The target was a DUF427 domain-containing protein from Aurantimonadaceae.

Target sequence: MSATDRIRIEREPRAVQVLFHDAVIASTKDALKLIEAGHEPVYYIPRDHAEMAFLQESDKRTTCPYKGEARYWSISAEGYGAENAVWSYDQPKEAARAIAGHLAFYPDKVRIAVAEDR

Starting minibinder sequence: GEVLSRRELISMLRRYPTLRPVLRLLREADFDAAIAFIAKQRRKLTSAYLRDEHDQMIRGVRELEREYERRHGPRGRRRAR

Computed backbone of the complex, before any changes:
Amino acid sequence: MSATDRIRIEREPRAVQVLFHDAVIASTKDALKLIEAGHEPVYYIPRDHAEMAFLQESDKRTTCPYKGEARYWSISAEGYGAENAVWSYDQPKEAARAIAGHLAFYPDKVRIAVAEDR
Amino acid sequence: GEVLSRRELISMLRRYPTLRPVLRLLREADFDAAIAFIAKQRRKLTSAYLRDEHDQMIRGVRELEREYERRHGPRGRRRAR
């Protein structure tokens, strides 16, 4: 199975928000939904639709054979913190090229809300 | 132009916990206070996109105020003496 068969990236037409306590970390109508075999879907949010002032880049790096190298940020907002709660692939591999310039968030460290259309 | 409908305005306000008080202010038809509250929260943001969403909400409140005035008019806002 090729990387292109393993990963599918779709636009999410609904608004997506990322919340951390009372702070709105990100709000967008331009989220991407990455669907990978054997994994829960992951939302990727344009970096310029996030409040980067709440994010502090960490030294953590990981490598995915299908997506490339991820870098990480911690969240610091409202007197609270969450270590390595955010990641991005700055130079993603071909199958994941669309997520360049986007941030993803661990759902156990933030709240991800997708708007209802009614 | 770029004016949110009433439904869109309420939906956007609900996406921001920091703006919860605005919903009550709109129910009370206190449009000036609603705009001031959104503007206060906007000043805390650095993201151009998030600031623009707040600007959209402010414009939406102004349009809601204009609709309110059309139904009640300037004379509708002042009682006959």

All structures and outcomes here were computed, so every verdict reflects a prediction rather than a measured affinity.

## Step 1: p.Leu50Lys

Leu50, in the binder's fourth helix, rested against target Ser27 and Glu51. Carrying p.Leu50Lys, the modelled complex appeared far less stable than that of the parent sequence, the best design so far. The variant had no reliable pose. Despite the nearby glutamate, burying a charged side chain here was probably costly.

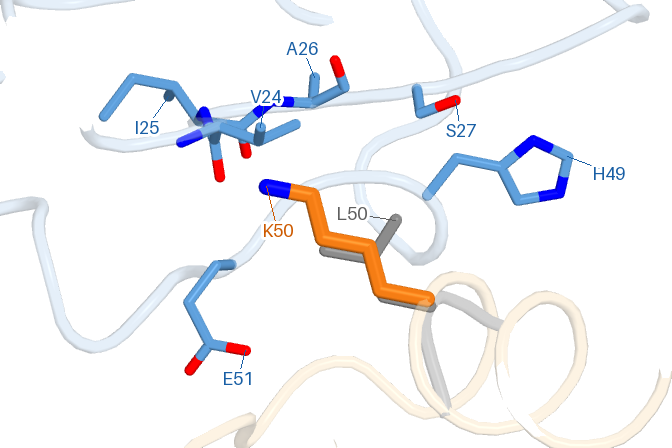
p.Leu50Lys overlaid on the parent's pose, with the old side chain gray, the new one orange, and target residues including Ser27 and Glu51 blue. These views use one predicted model apiece and draw its polar contacts as dashes; the text goes by what most predictions agree on, which may be fewer bonds.

## Step 2: p.Tyr49Leu

The neighboring binder residue, Tyr49, lay against target Ser27, Thr28 and His49 and hydrogen-bonded to the Lys29 backbone. With p.Tyr49Leu, recognition of the target was predicted to deteriorate sharply. No dependable binding geometry emerged, plausibly because leucine lacks both the broad ring and its hydrogen-bonding hydroxyl.

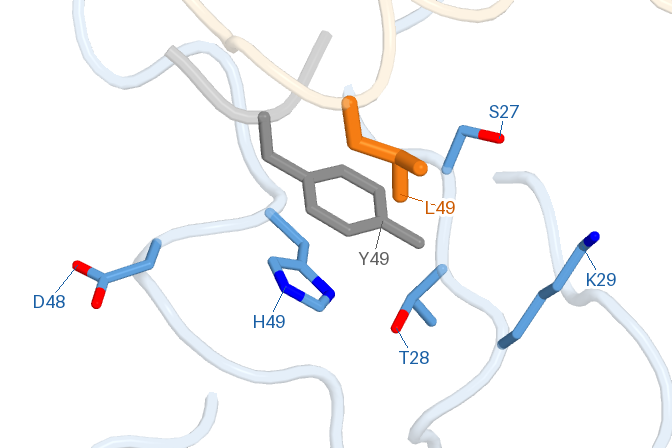
p.Tyr49Leu beside target Ser27, Thr28, Lys29 and His49.

## Step 3: p.Leu50Phe

An aromatic ring replaced the binder leucine that touched target Ser27 and Glu51. This variant was predicted to bind far more loosely, and its placement was uncertain. Phenylalanine kept the position hydrophobic, so the likely problem was its bulk and rigidity.

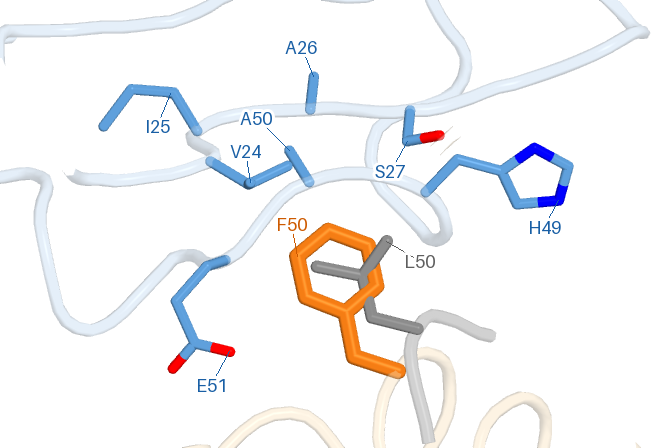
p.Leu50Phe among target Val24, Ser27, His49 and Glu51.

## Step 4: p.Leu50Tyr

Binder Leu50, still against target Ser27 and Glu51, became tyrosine. Compared with the parent sequence, the variant showed a large loss of predicted affinity. It found no convincing pose, suggesting that a hydroxyl could not compensate for a ring that fitted poorly.

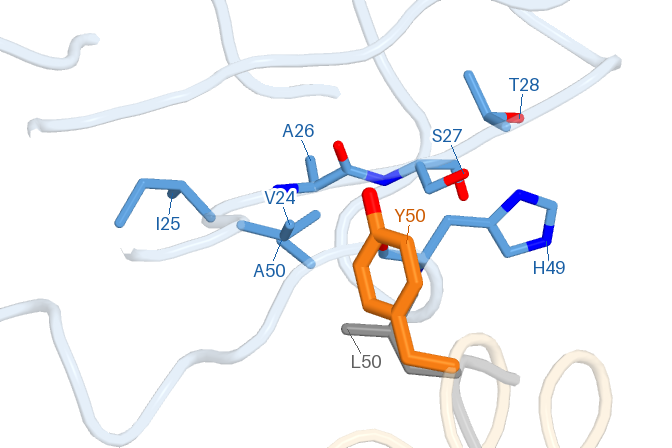
p.Leu50Tyr overlaid on the parent's pose, near target Val24, Ser27 and His49.

## Step 5: p.Glu53Arg

Glu53, also in the binder's fourth helix, hydrogen-bonded to target Ser27. With p.Glu53Arg, computed binding went down steeply. No contacts could be trusted, but arginine probably could not accept that hydrogen bond, and its positive charge may have been repelled by target Lys29.

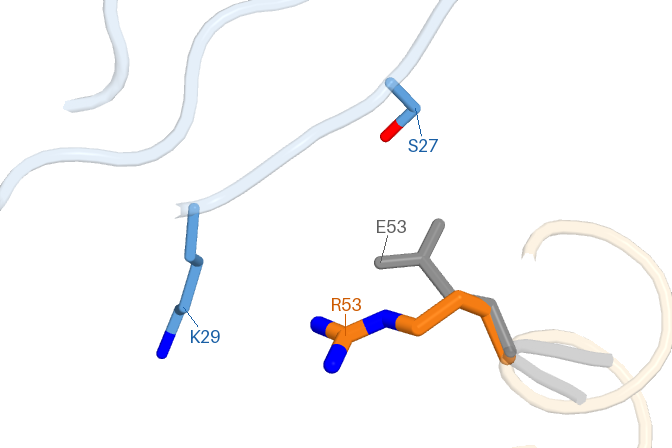
p.Glu53Arg with target Ser27 and Lys29.

## Step 6: p.Glu53Lys

Lysine next replaced binder Glu53, the partner of target Ser27. Carrying this substitution, the modelled complex appeared much less stable than the parent's. Its geometry was again unresolved. Both charge reversals pointed to a likely need for a hydrogen-bond acceptor, a negative charge, or both.

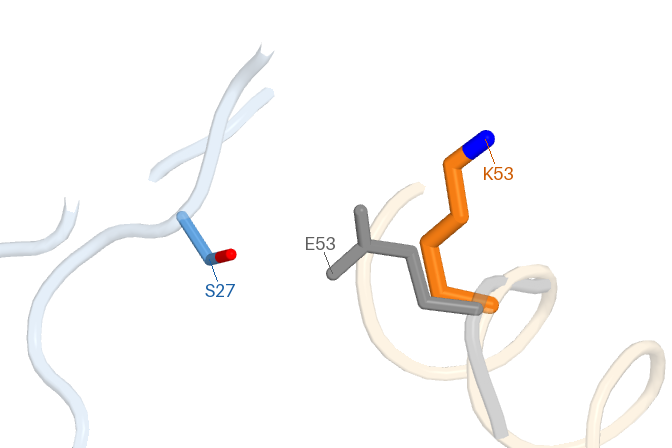
p.Glu53Lys with target Ser27.

## Step 7: p.Leu50Met

Methionine took the place of binder Leu50 against target Ser27 and Glu51. Recognition was expected to continue essentially unaltered, and the parent sequence was retained. Met50 touched the same residues, while binder Tyr16 gained a hydrogen bond to target Ser27. A flexible, nonpolar chain could apparently adapt to leucine's space.

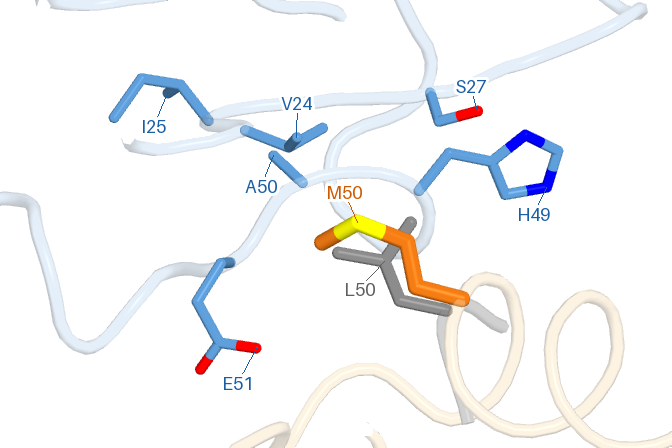
p.Leu50Met among target Val24, Ser27, His49 and Glu51.

## Step 8: p.Thr18Lys

Thr18, in the binder's second helix, only grazed target Asp22. With p.Thr18Lys, the binder was predicted to hold the target more tightly, and it became the parent sequence. Lys18 formed a salt bridge with target Glu78, the likely source of the gain, since lysine has the reach and charge that threonine lacks. Binder Pro17 also settled against target Asp22, while binder Arg15 lost its packing against target Ala15.

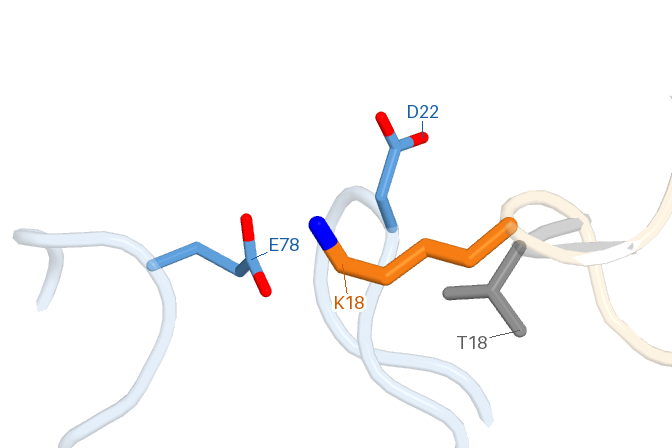
p.Thr18Lys with target Asp22 and Glu78.

## Step 9: p.Leu50Tyr

Tyrosine was tried again for binder Leu50, which contacted target Ser27 and Glu51, now with Lys18 present. Relative to the new parent sequence, predicted affinity fell greatly. The binder could not be placed reliably, so the added salt bridge apparently did not offset an ill-fitting ring.

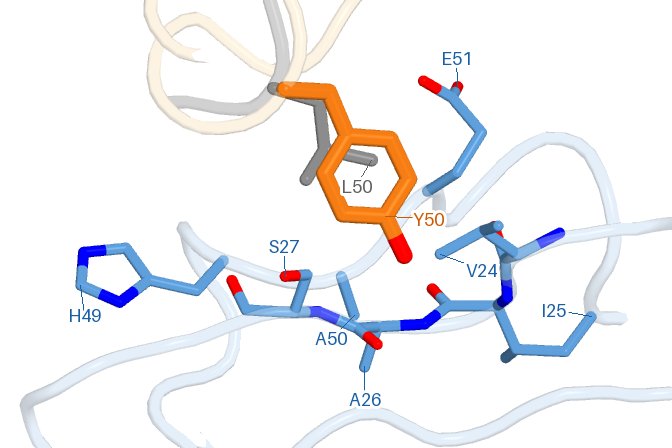
p.Leu50Tyr among target Val24, Ser27, His49 and Glu51.

## Step 10: p.Ser47Met

Ser47, in the loop before the binder's fourth helix, hydrogen-bonded to the backbone of target Asp48 and used its own backbone to bond with target Glu51. With p.Ser47Met, computed binding dropped a long way. No credible pose remained. Methionine removed the hydroxyl and may have crowded a loop lying close to the target.

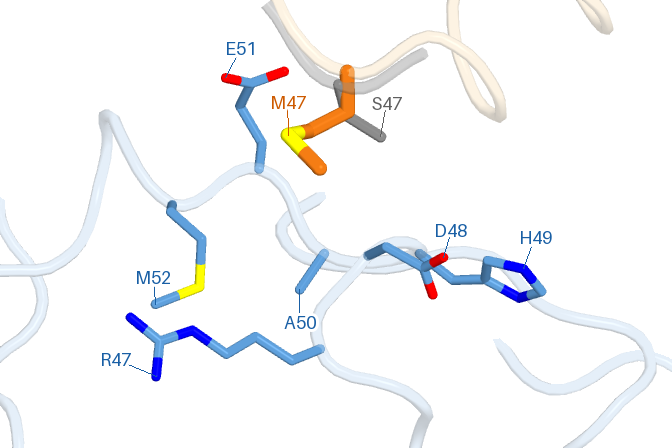
p.Ser47Met beside target Asp48, His49 and Glu51.

## Step 11: p.Leu50Ile

Binder Leu50, in contact with target Ser27 and Glu51, was exchanged for its isomer. Carrying p.Leu50Ile, the modelled complex appeared about as stable as the parent's, so leucine stayed. Ile50 only brushed the target from Val24 to Ser27 and from His49 to Glu51, while binder Ser47 gained packing against Glu51. An aliphatic side chain of this size seemed sufficient, even with lighter contact.

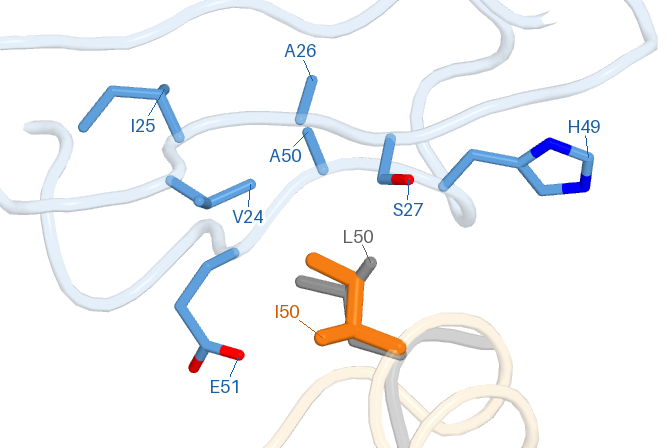
p.Leu50Ile with target Val24 to Ser27 and His49 to Glu51.

## Step 12: p.Arg15Thr

Arg15, in the binder's first helix, leaned on target Gln17 and made a backbone hydrogen bond to it. With p.Arg15Thr, recognition was predicted to remain much the same, and the substitution was not kept. Thr15 preserved the packing without the hydrogen bond, suggesting that neither that bond nor the positive charge was essential in this parent.

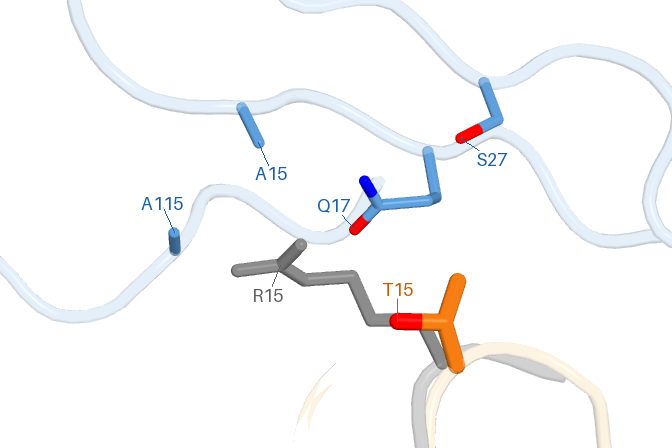
p.Arg15Thr near target Ala15, Gln17 and Ala115.

## Step 13: p.Tyr16Phe

Tyr16, in the loop between the binder's first two helices, sat against target Val24. The p.Tyr16Phe variant was predicted to bind much like the parent sequence, which was retained. Phe16 still met Val24, so the hydroxyl seemed dispensable for this nonpolar contact.

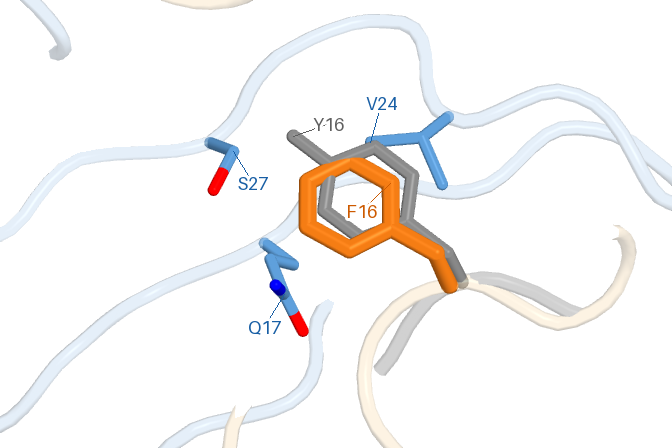
p.Tyr16Phe with target Gln17, Val24 and Ser27.

## Step 14: p.Arg7Ser

Arg7, in the binder's first helix, had no persistent contact with the target. Compared with the parent sequence, p.Arg7Ser showed essentially no change in predicted affinity and was set aside. Ser7 found no lasting partner either, as expected for a position outside the interface.

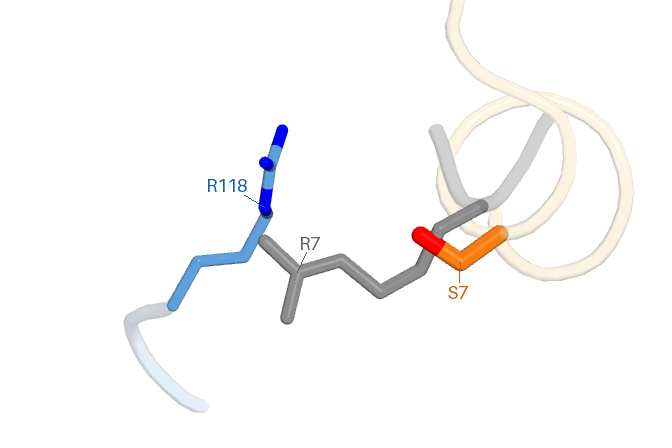
p.Arg7Ser with target Arg118.

## Step 15: p.Tyr16Trp

A larger ring system replaced binder Tyr16 against target Val24. With p.Tyr16Trp, computed binding went up, and Trp16 joined Lys18 in the parent sequence. Trp16 kept the Val24 contact. Binder Thr46 gained packing against target Glu51, as did binder Leu50 against target His49, while binder Tyr49 lost its packing against target Ser27. The indole may have covered the valine better than either smaller ring, or subtly reseated the binder.

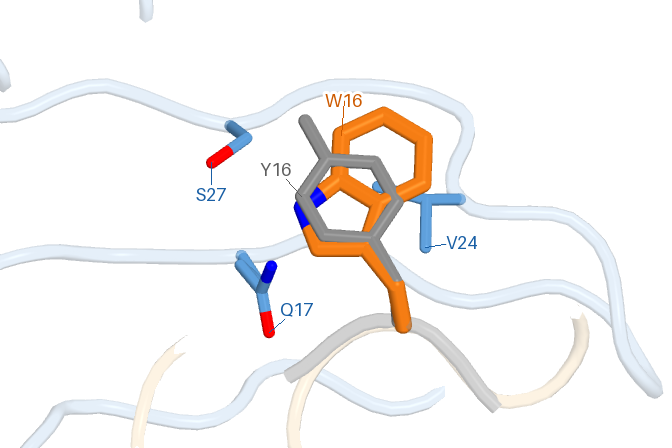
p.Tyr16Trp with target Gln17, Val24 and Ser27.

## Step 16: p.Met12Arg

Met12, in the binder's first helix, made no consistent contact with the target. Carrying p.Met12Arg, the modelled complex appeared more stable than the parent's, and the substitution was kept. Arg12 lay near target Lys29, a like charge that would ordinarily repel it, so its contacts did not explain the gain.

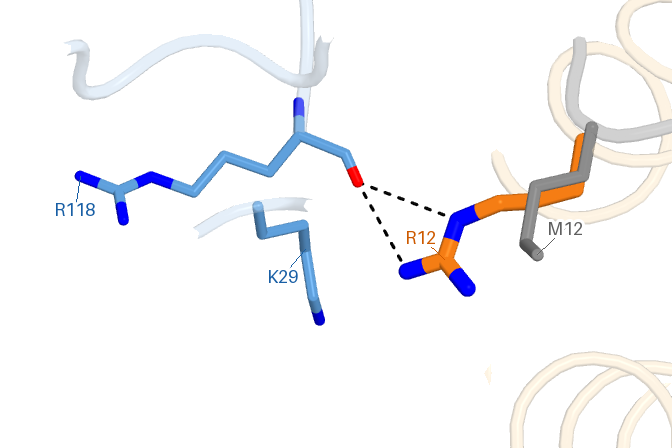
p.Met12Arg with target Lys29 and Arg118.

## The resulting design

The best design carried p.Met12Arg+p.Tyr16Trp+p.Thr18Lys. It was predicted to bind far better than the starting minibinder, with a confidently modelled interface.

Final sequence: GEVLSRRELISRLRRWPKLRPVLRLLREADFDAAIAFIAKQRRKLTSAYLRDEHDQMIRGVRELEREYERRHGPRGRRRAR

In this complex, target Asp117 also formed a hydrogen bond with binder Ser11 and a salt bridge with binder Arg15, while binder Leu45 lay against target Glu51. These contacts could not be assigned to any single substitution.

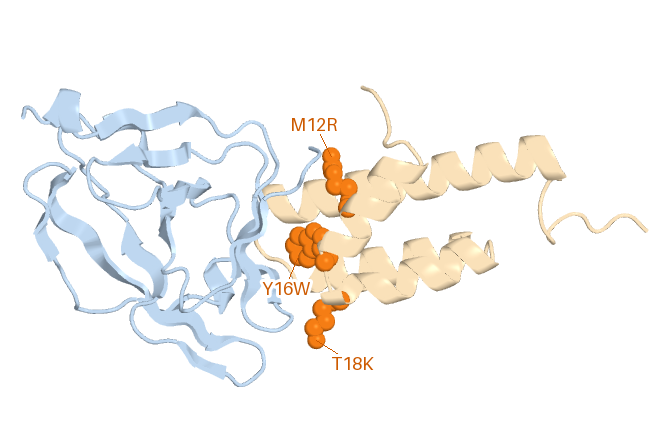
The whole final complex, with the target pale blue, the binder pale orange, and the side chains that differ from the start as orange spheres.

## What this target wants from a binder

The predictions favored preserving the binder's fourth helix and preceding loop, which engaged the target from Ser27 to Lys29 and from Asp48 to Glu51. That meant a small hydroxyl-bearing residue at binder position 47, tyrosine at 49, a medium-sized, nonaromatic hydrophobic residue at 50, and an acidic hydrogen-bond acceptor at 53, although few alternatives were tried except at 50.

The predicted gains came from substitutions in and between the binder's first two helices: a large aromatic ring at 16 against target Val24, a long cationic side chain at 18 reaching target Glu78, and, for unclear reasons, arginine at 12. Binder positions 7 and 15 tolerated smaller polar residues without benefit.

The choices to avoid, each predicted to weaken binding severely, were methionine at binder position 47, leucine at 49, lysine or an aromatic ring at 50, and a positive charge at 53.